# Designing a minibinder against PilL

PilL is a type IV pilus biogenesis protein from Enterobacterales. The site spans strand residues, nearby loops and a helix, and the 81-residue binder faces it with its third and fourth helices. Every structure and every gain or loss described here is a computational estimate, not a measurement.

Target sequence: MPKTPIQTEKNWRAQKGSTLKETLYLWVEQEKCLPDKKRTWSLIWDTDTNYRIDAPLSFSGTFRDALNGIFRLYAKATVPLFAGINTTQCLLKVDDQERHS

Starting binder: SEAERIERELEDAFERGDREANYRLAVRYAGPKKAEELRGSREELRRDAASGDPAARREAERIFRWIFRLLVNRYLDRQAQ

Predicted starting complex, target first:
């Protein structure tokens, strides 16, 4: 019980002039993937679509909170983007495949 | 395309069970640090893919395709820099 991890909250930033792909690449490279604290997340960019970050963005919270926040911004985009997560293999996959597309 | 060629190369090495080739290709396409991080994952998945359980095989194959896409992505991104 005393060793129960406290969820680490961070500021997650996306810089104006960057892209969503570049932003997520940086985020996954810094985020440790449990239970193997020596591994970080790996990003799979499986779409031809990449959006530019038009203004500086900041998200507070966990990695999952930041992902939810930034992908919400693209829910109404011309080509909506979706994130898939495999926690066992520490993979984040971004694609444009909705469940009915 | 170059992405398709690389993916076929990765698939071929995987299908023939060539562990040395799999590791060398991971180093070539994603660099030694990422290749080492992925080594354990790929061994577990290879065992699942060789199992007699069809559900485990399908899941392992799905995840290997994600890993192949990862390797292609990292290589092409490094070439663009």
């Amino acid at each position: 019980m005393p060793k129960t991890p406290i969820q680490t909250e961070k500021n997650w930033r996306a810089q104006k002039g960057s892209t969503l792909k570049e932003t997520l690449y940086l985020w996954v490279e810094q985020e440790k993937c449990l239970p193997d604290k020596k591994r970080t997340w790996s990003l799979i960019w499986d779409t031809d679509t990449n959006y530019r970050i038009d203004a500086p963005l900041s998200f507070s919270g966990t990695f999952r909170d930041a992902l939810n926040g930034i992908f919400r911004l693209y829910a109404k985009a011309t080509v909506p983007l979706f994130a898939g997560i495999n926690t066992t293999q520490c993979l984040l996959k971004v694609d444009d495949q909705e469940r009915h597309s | 395309s170059e992405a398709e060629r690389i993916e076929r190369e990765l698939e071929d090495a995987f299908e023939r069970g060539d562990r040395e080739a799999n590791y060398r290709l991971a180093v070539r396409y994603a660099g030694p640090k990422k290749a080492e991080e992925l080594r354990g994952s790929r061994e577990e998945l290879r065992r699942d893919a060789a199992s007699g359980d069809p559900a485990a095989r399908r899941e392992a194959e799905r995840i290997f395709r994600w890993i192949f896409r990862l390797l292609v992505n990292r290589y092409l991104d490094r070439q663009a820099q």

All changes are in the binder, and each design is built on and compared with the best design so far.

## Design 1: L70V and R74L

Problem: Is this pair predicted to outperform the starting binder?

Solution: No, it falls far behind. In helix 4, Leu70 packs against target Ser42 and Ile44, while Arg74 hydrogen-bonds to target Tyr25 and forms a salt bridge with Glu29. Valine is shorter and leucine uncharged, and the variant finds no reliable pose.

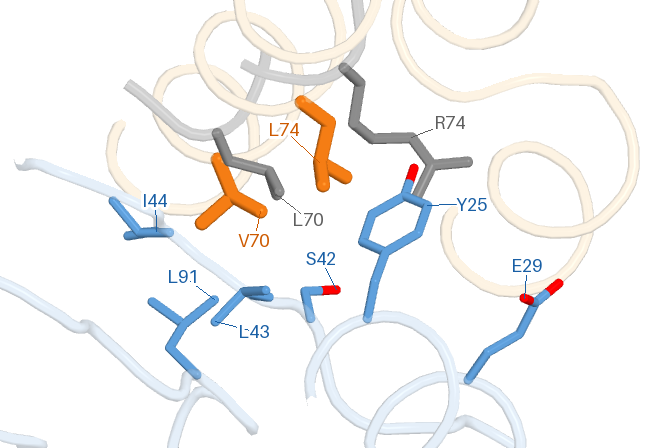
L70V and R74L near target Tyr25, Glu29, Ser42 and Ile44, with old side chains gray, new ones orange and target residues blue. These views use one predicted model apiece and draw its polar contacts as dashes; the description keeps to bonds found in a majority of the models.

## Design 2: L70I and R74S

Problem: Does the modelled binder hold on more tightly?

Solution: Seemingly not; its grip loosens greatly, and its placement is uncertain. Isoleucine keeps leucine's size but branches nearer the backbone, and serine is probably too short to replace Arg74.

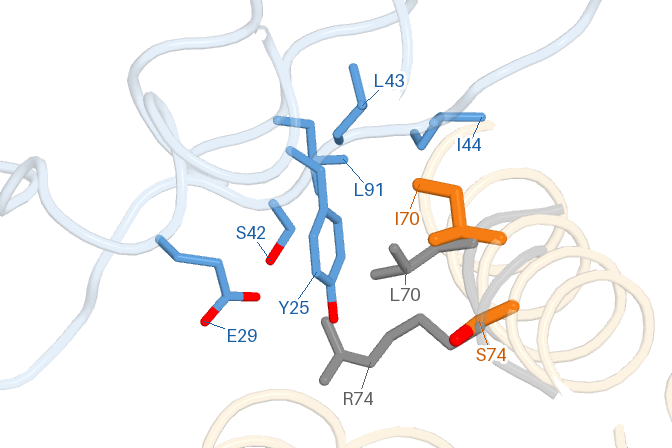
L70I and R74S, overlaid on the earlier pose, near target Tyr25, Glu29 and Ile44.

## Design 3: R69Q and L71M

Problem: Is this pair neutral for predicted binding?

Solution: No, it is beneficial, and both changes carry forward. Arg69 forms a salt bridge with target Asp46. Gln69 keeps its packing on target Ile44 and hydrogen-bonds to both Asp46 and Lys93, plausibly because an amide can both donate and accept. Position 71 has no lasting contact either way.

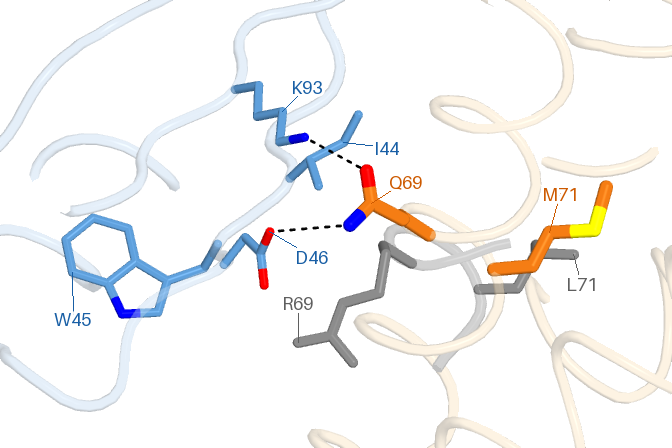
R69Q and L71M with target Ile44, Asp46 and Lys93.

## Design 4: L45M and D77Q

Problem: Is this a predicted improvement on the best design so far?

Solution: No, it is a large step backward. Asp77 pairs with target Lys21 and hydrogen-bonds to Tyr25, whereas neutral Gln77 only rests against Tyr25. In helix 3, Met45 merely grazes target Gln89, where Leu45 packs.

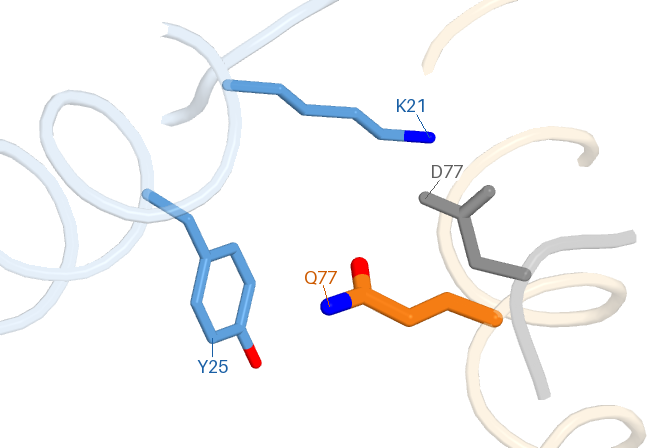
D77Q with target Lys21 and Tyr25.

## Design 5: I67N and D77T

Problem: Is predicted binding lost?

Solution: Yes, it declines sharply, leaving no dependable pose. Threonine removes the charge facing target Lys21, and polar asparagine replaces the hydrophobic Ile67, which brushes target Leu91. Either could be responsible.

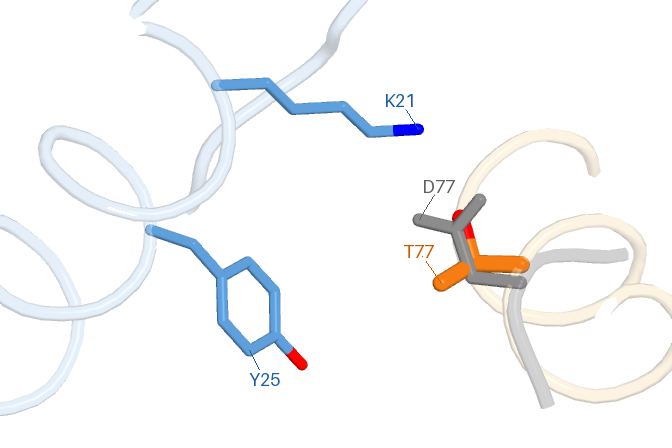
D77T with target Lys21 and Tyr25.

## Design 6: L45Q and E59V

Problem: Is this variant expected to outperform the best design so far?

Solution: No, it underperforms badly and cannot be placed with confidence. Leu45 packs on target Gln89 and Glu59 hardly reaches target Asn86, modest contacts that do not explain so large a drop.

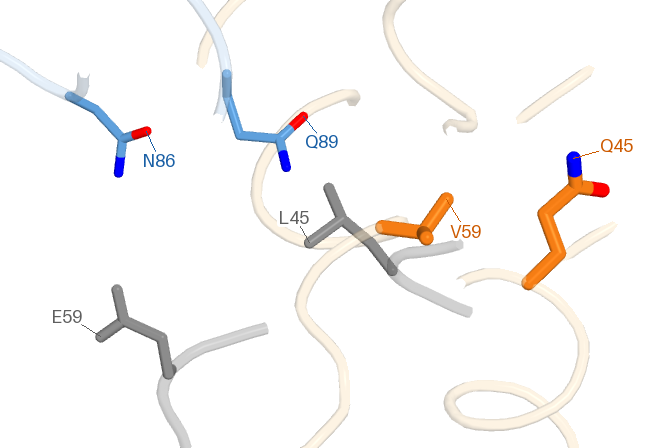
L45Q and E59V, overlaid on the earlier pose, near target Asn86 and Gln89.

## Design 7: R62Q and N73S

Problem: Does the predicted grip tighten?

Solution: Seemingly not; it loosens considerably. Ser73 keeps Asn73's hydrogen bond to the backbone of target Trp45, and position 62 loses only a faint touch on target Asn86. However, binder Gln69 lets go of target Ile44 and Asp46, suggesting a shift in the helix.

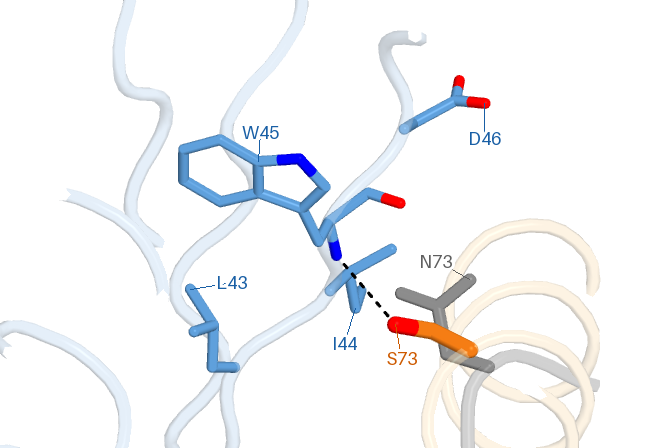
N73S with target Ile44, Trp45 and Asp46.

## Design 8: E59A and L70V

Problem: Are these changes neutral in the model?

Solution: No, they are highly detrimental, and no clear pose emerges. Glu59 has little contact to lose, so suspicion falls on valine's shorter reach toward target Ser42 and Ile44, though neither change is tested alone.

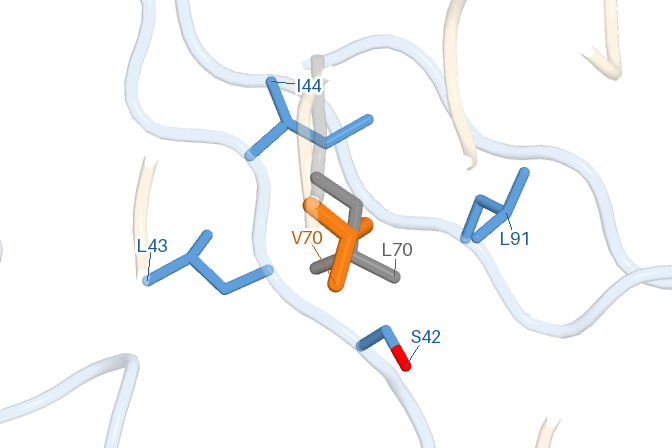
L70V with target Ser42, Ile44 and Leu91.

## Design 9: W66K and L70I

Problem: Does this pair improve computed binding?

Solution: No, it is a major setback, with no trustworthy pose. Trp66 covers target Ile44, Gly84, Leu91 and Lys93. Lysine lacks that broad ring and may repel Lys93, while isoleucine reshapes the neighbouring contact with Ile44.

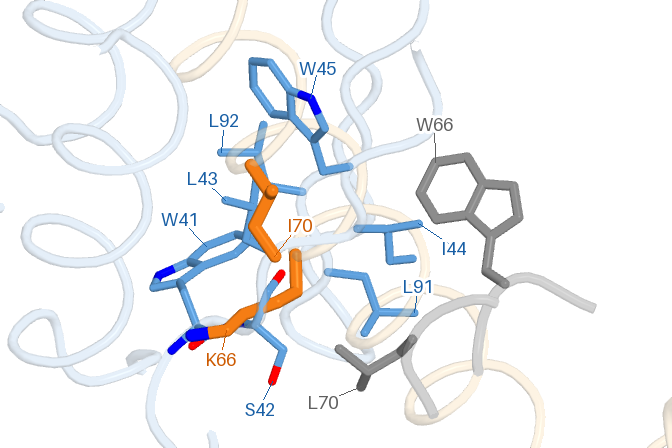
W66K and L70I, overlaid on the earlier pose, near target Ser42, Ile44 and Leu91.

## Design 10: Q69W and L70T

Problem: Does the model show a loss of binding?

Solution: Yes, a steep one, and the pose becomes uncertain. Bulky tryptophan cannot reproduce Gln69's hydrogen bonding to both target Asp46 and Lys93, and threonine offers target Ile44 less hydrophobic surface than Leu70.

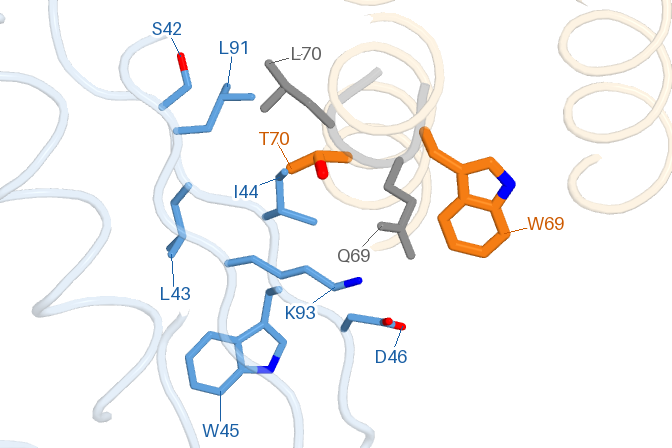
Q69W and L70T, overlaid on the earlier pose, near target Ile44, Asp46 and Lys93.

## Design 11: S41D and R42A

Problem: Is this variant predicted to beat the best design so far?

Solution: Yes, it does, and both changes stay. Ser41 hydrogen-bonds to target Gln89; Asp41 packs there instead and forms a salt bridge with target Arg39, as binder Glu37 now does too. Position 42 has no stable contact, but removing its positive charge may also suit Arg39.

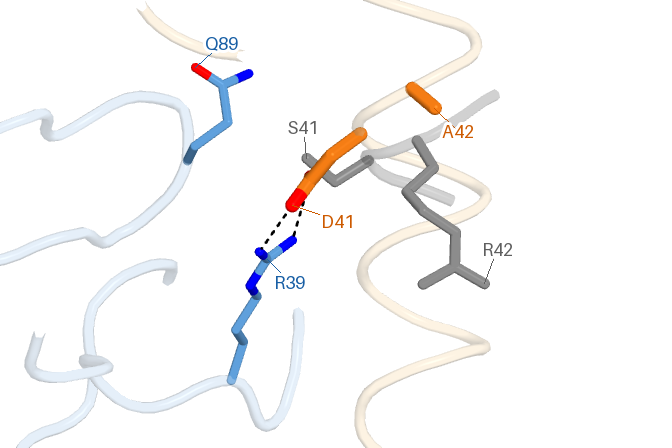
S41D and R42A with target Arg39 and Gln89.

## Design 12: E37R and L70A

Problem: Is a tighter hold expected?

Solution: Seemingly not; the hold is far weaker, with no settled pose. Arginine replaces Glu37's attraction to target Arg39 with likely repulsion, and alanine removes most of the side chain that meets target Ser42 and Ile44.

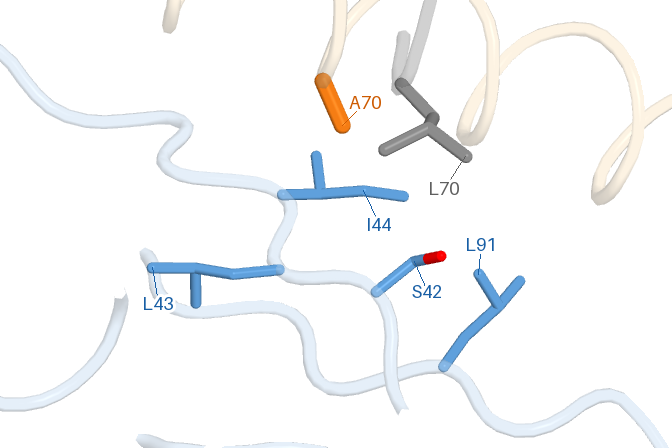
L70A with target Ser42, Ile44 and Leu91.

## Design 13: L45A and R74D

Problem: Is the predicted effect neutral?

Solution: No, it is strongly harmful, and the binder's position is unresolved. Alanine trims the side chain against target Gln89. Arg74 only skims target Glu29 here, but aspartate could repel it.

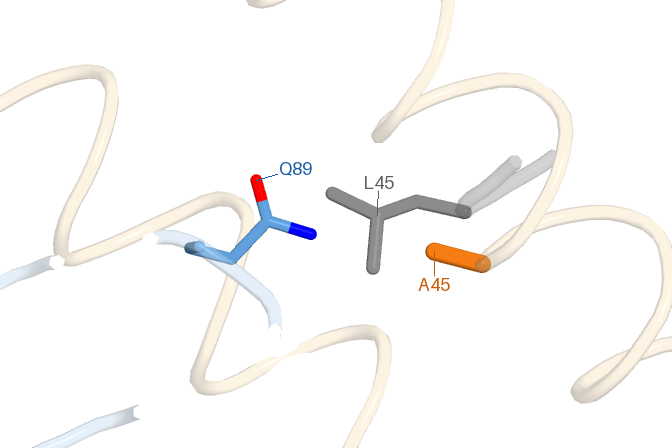
L45A with target Gln89.

## Design 14: L38I and D48Q

Problem: Is this a computed improvement?

Solution: Yes, and both changes are kept. Neither helix 3 position has a persistent target contact before or after, so the contacts leave this gain unexplained.

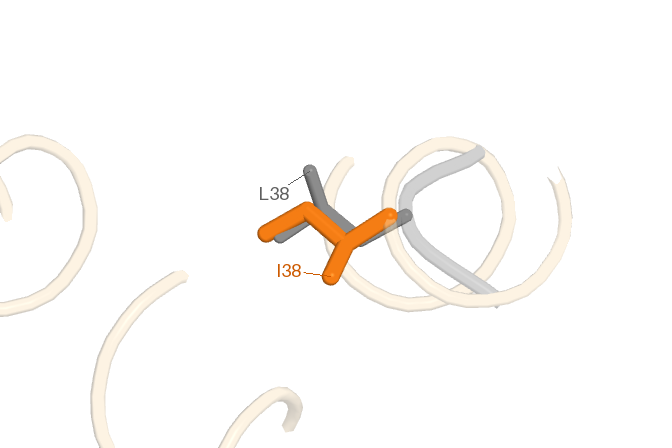
L38I, with no target residue close enough to draw.

## Design 15: E59Y and W66Y

Problem: Does predicted binding suffer?

Solution: Yes, it declines. Tyr59 gains hydrogen bonds to target Asn86 and Gln89, but Tyr66 keeps only Ile44, Leu91 and Lys93, giving up Trp66's reach to Gly84, Ile85 and Asn86. Other contacts shift both ways, and the smaller ring may cost more than the new bonds repay.

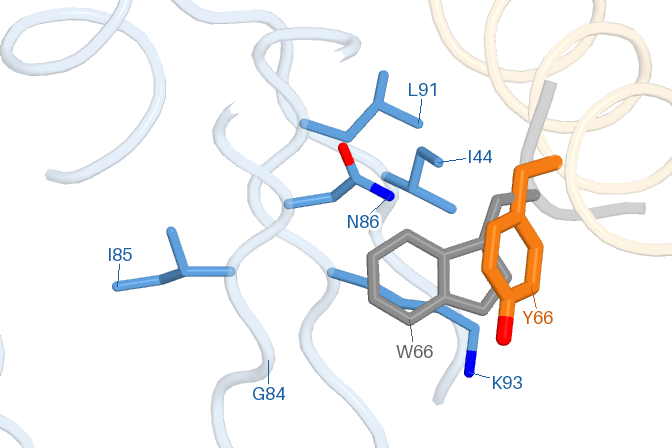
W66Y with target Ile44, Gly84, Ile85, Asn86, Leu91 and Lys93.

## Design 16: I63T and L70M

Problem: Does the model put this variant ahead of the best design so far?

Solution: Yes, it comes out ahead, and both changes carry forward. Thr63 turns Ile63's packing on target Asn86 into a hydrogen bond and still touches Gln89. Flexible Met70 keeps target Ser42 and Ile44 and adds Leu91. Binder Lys34 and Glu37 gain hydrogen bonds to target Thr40, while Asp41 and Leu45 leave Gln89. Either change may drive the gain.

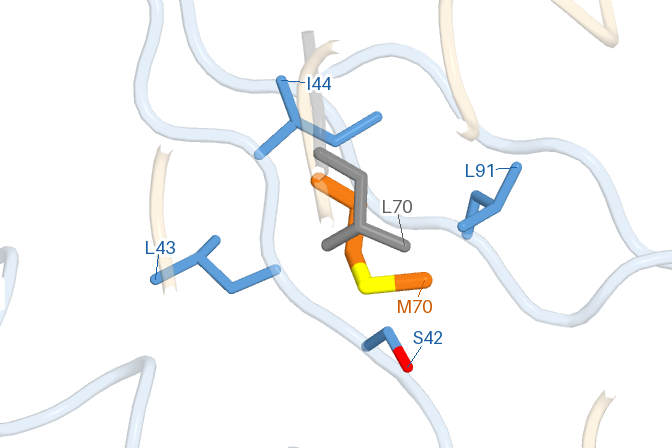
L70M with target Ser42, Ile44 and Leu91.

## Design 17: E37Q and R65K

Problem: Does the computed hold strengthen?

Solution: Seemingly not; it loosens. Gln37 still packs on target Arg39 but lacks Glu37's charge and its hydrogen bond to the Thr40 backbone. Position 65 stays out of regular contact. Despite gains elsewhere, binder Ile38, Trp66 and Met70 lose target Arg39, Ile85 and Leu91, respectively.

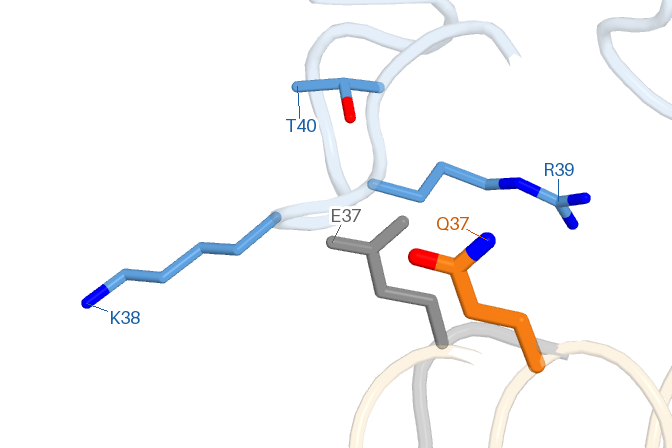
E37Q with target Lys38, Arg39 and Thr40.

## Design 18: E37Q and E59K

Problem: Is this pair predicted to be neutral?

Solution: No, it is very detrimental. Gln37 keeps the Thr40 bond this time, yet the same packing is lost elsewhere, so the missing charge near target Arg39 may matter. Lys59 gives up only a glancing contact with target Asn86, leaving the larger drop unexplained.

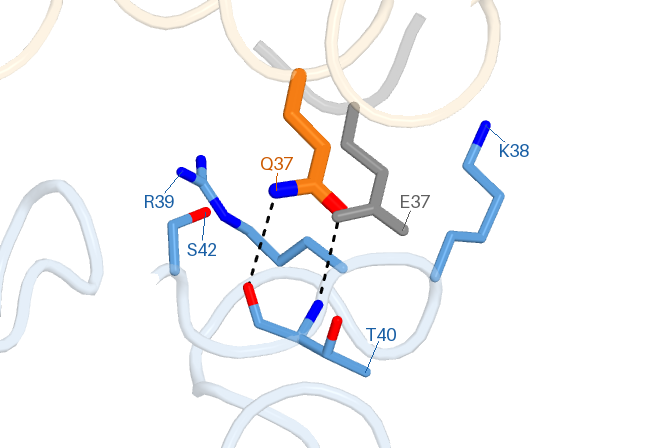
E37Q with target Lys38, Arg39, Thr40 and Ser42.

## What PilL wants from a binder

The best overall is design 16, which has a confidently modelled interface and is predicted to bind far better than the start. It carries L38I, S41D, R42A, D48Q, I63T, R69Q, L70M and L71M.

Final binder: SEAERIERELEDAFERGDREANYRLAVRYAGPKKAEEIRGDAEELRRQAASGDPAARREAERTFRWIFQMMVNRYLDRQAQ

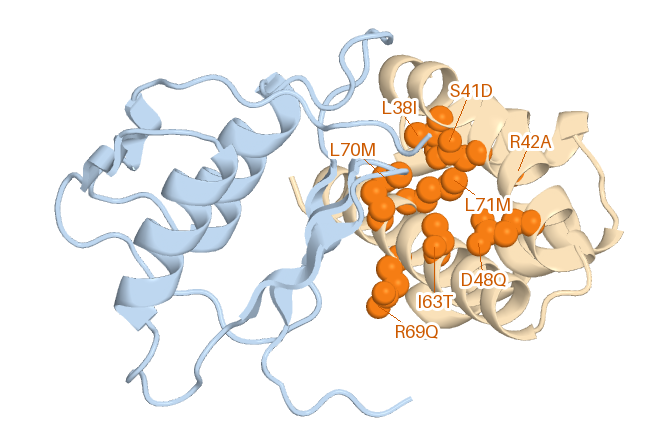
The final complex, with the target pale blue, the binder pale orange and changed side chains as orange spheres.

Because the changes come in pairs, preferences at single positions are inferences. The predictions favor a hydrophobic centre on helix 4, with a broad tryptophan at 66 and methionine or leucine at 70 covering the target patch around Ile44 and Leu91. Around it they favor polar partners: Thr63 for target Asn86, Gln69 for Asp46 and Lys93, Asn73 for the Trp45 backbone, Arg74 for Glu29 and Asp77 for Lys21. On helix 3 they favor acidic Glu37 and Asp41 beside target Arg39, with Lys34 hydrogen-bonding to target Thr40 and Ser42.

The predictions argue against small or beta-branched side chains at 70, replacing Trp66, and removing or reversing the charges at 37, 74 and 77. Designs that alter binder Leu45 or Glu59 also fare worse in the models, although neither residue is a main contact in the final interface.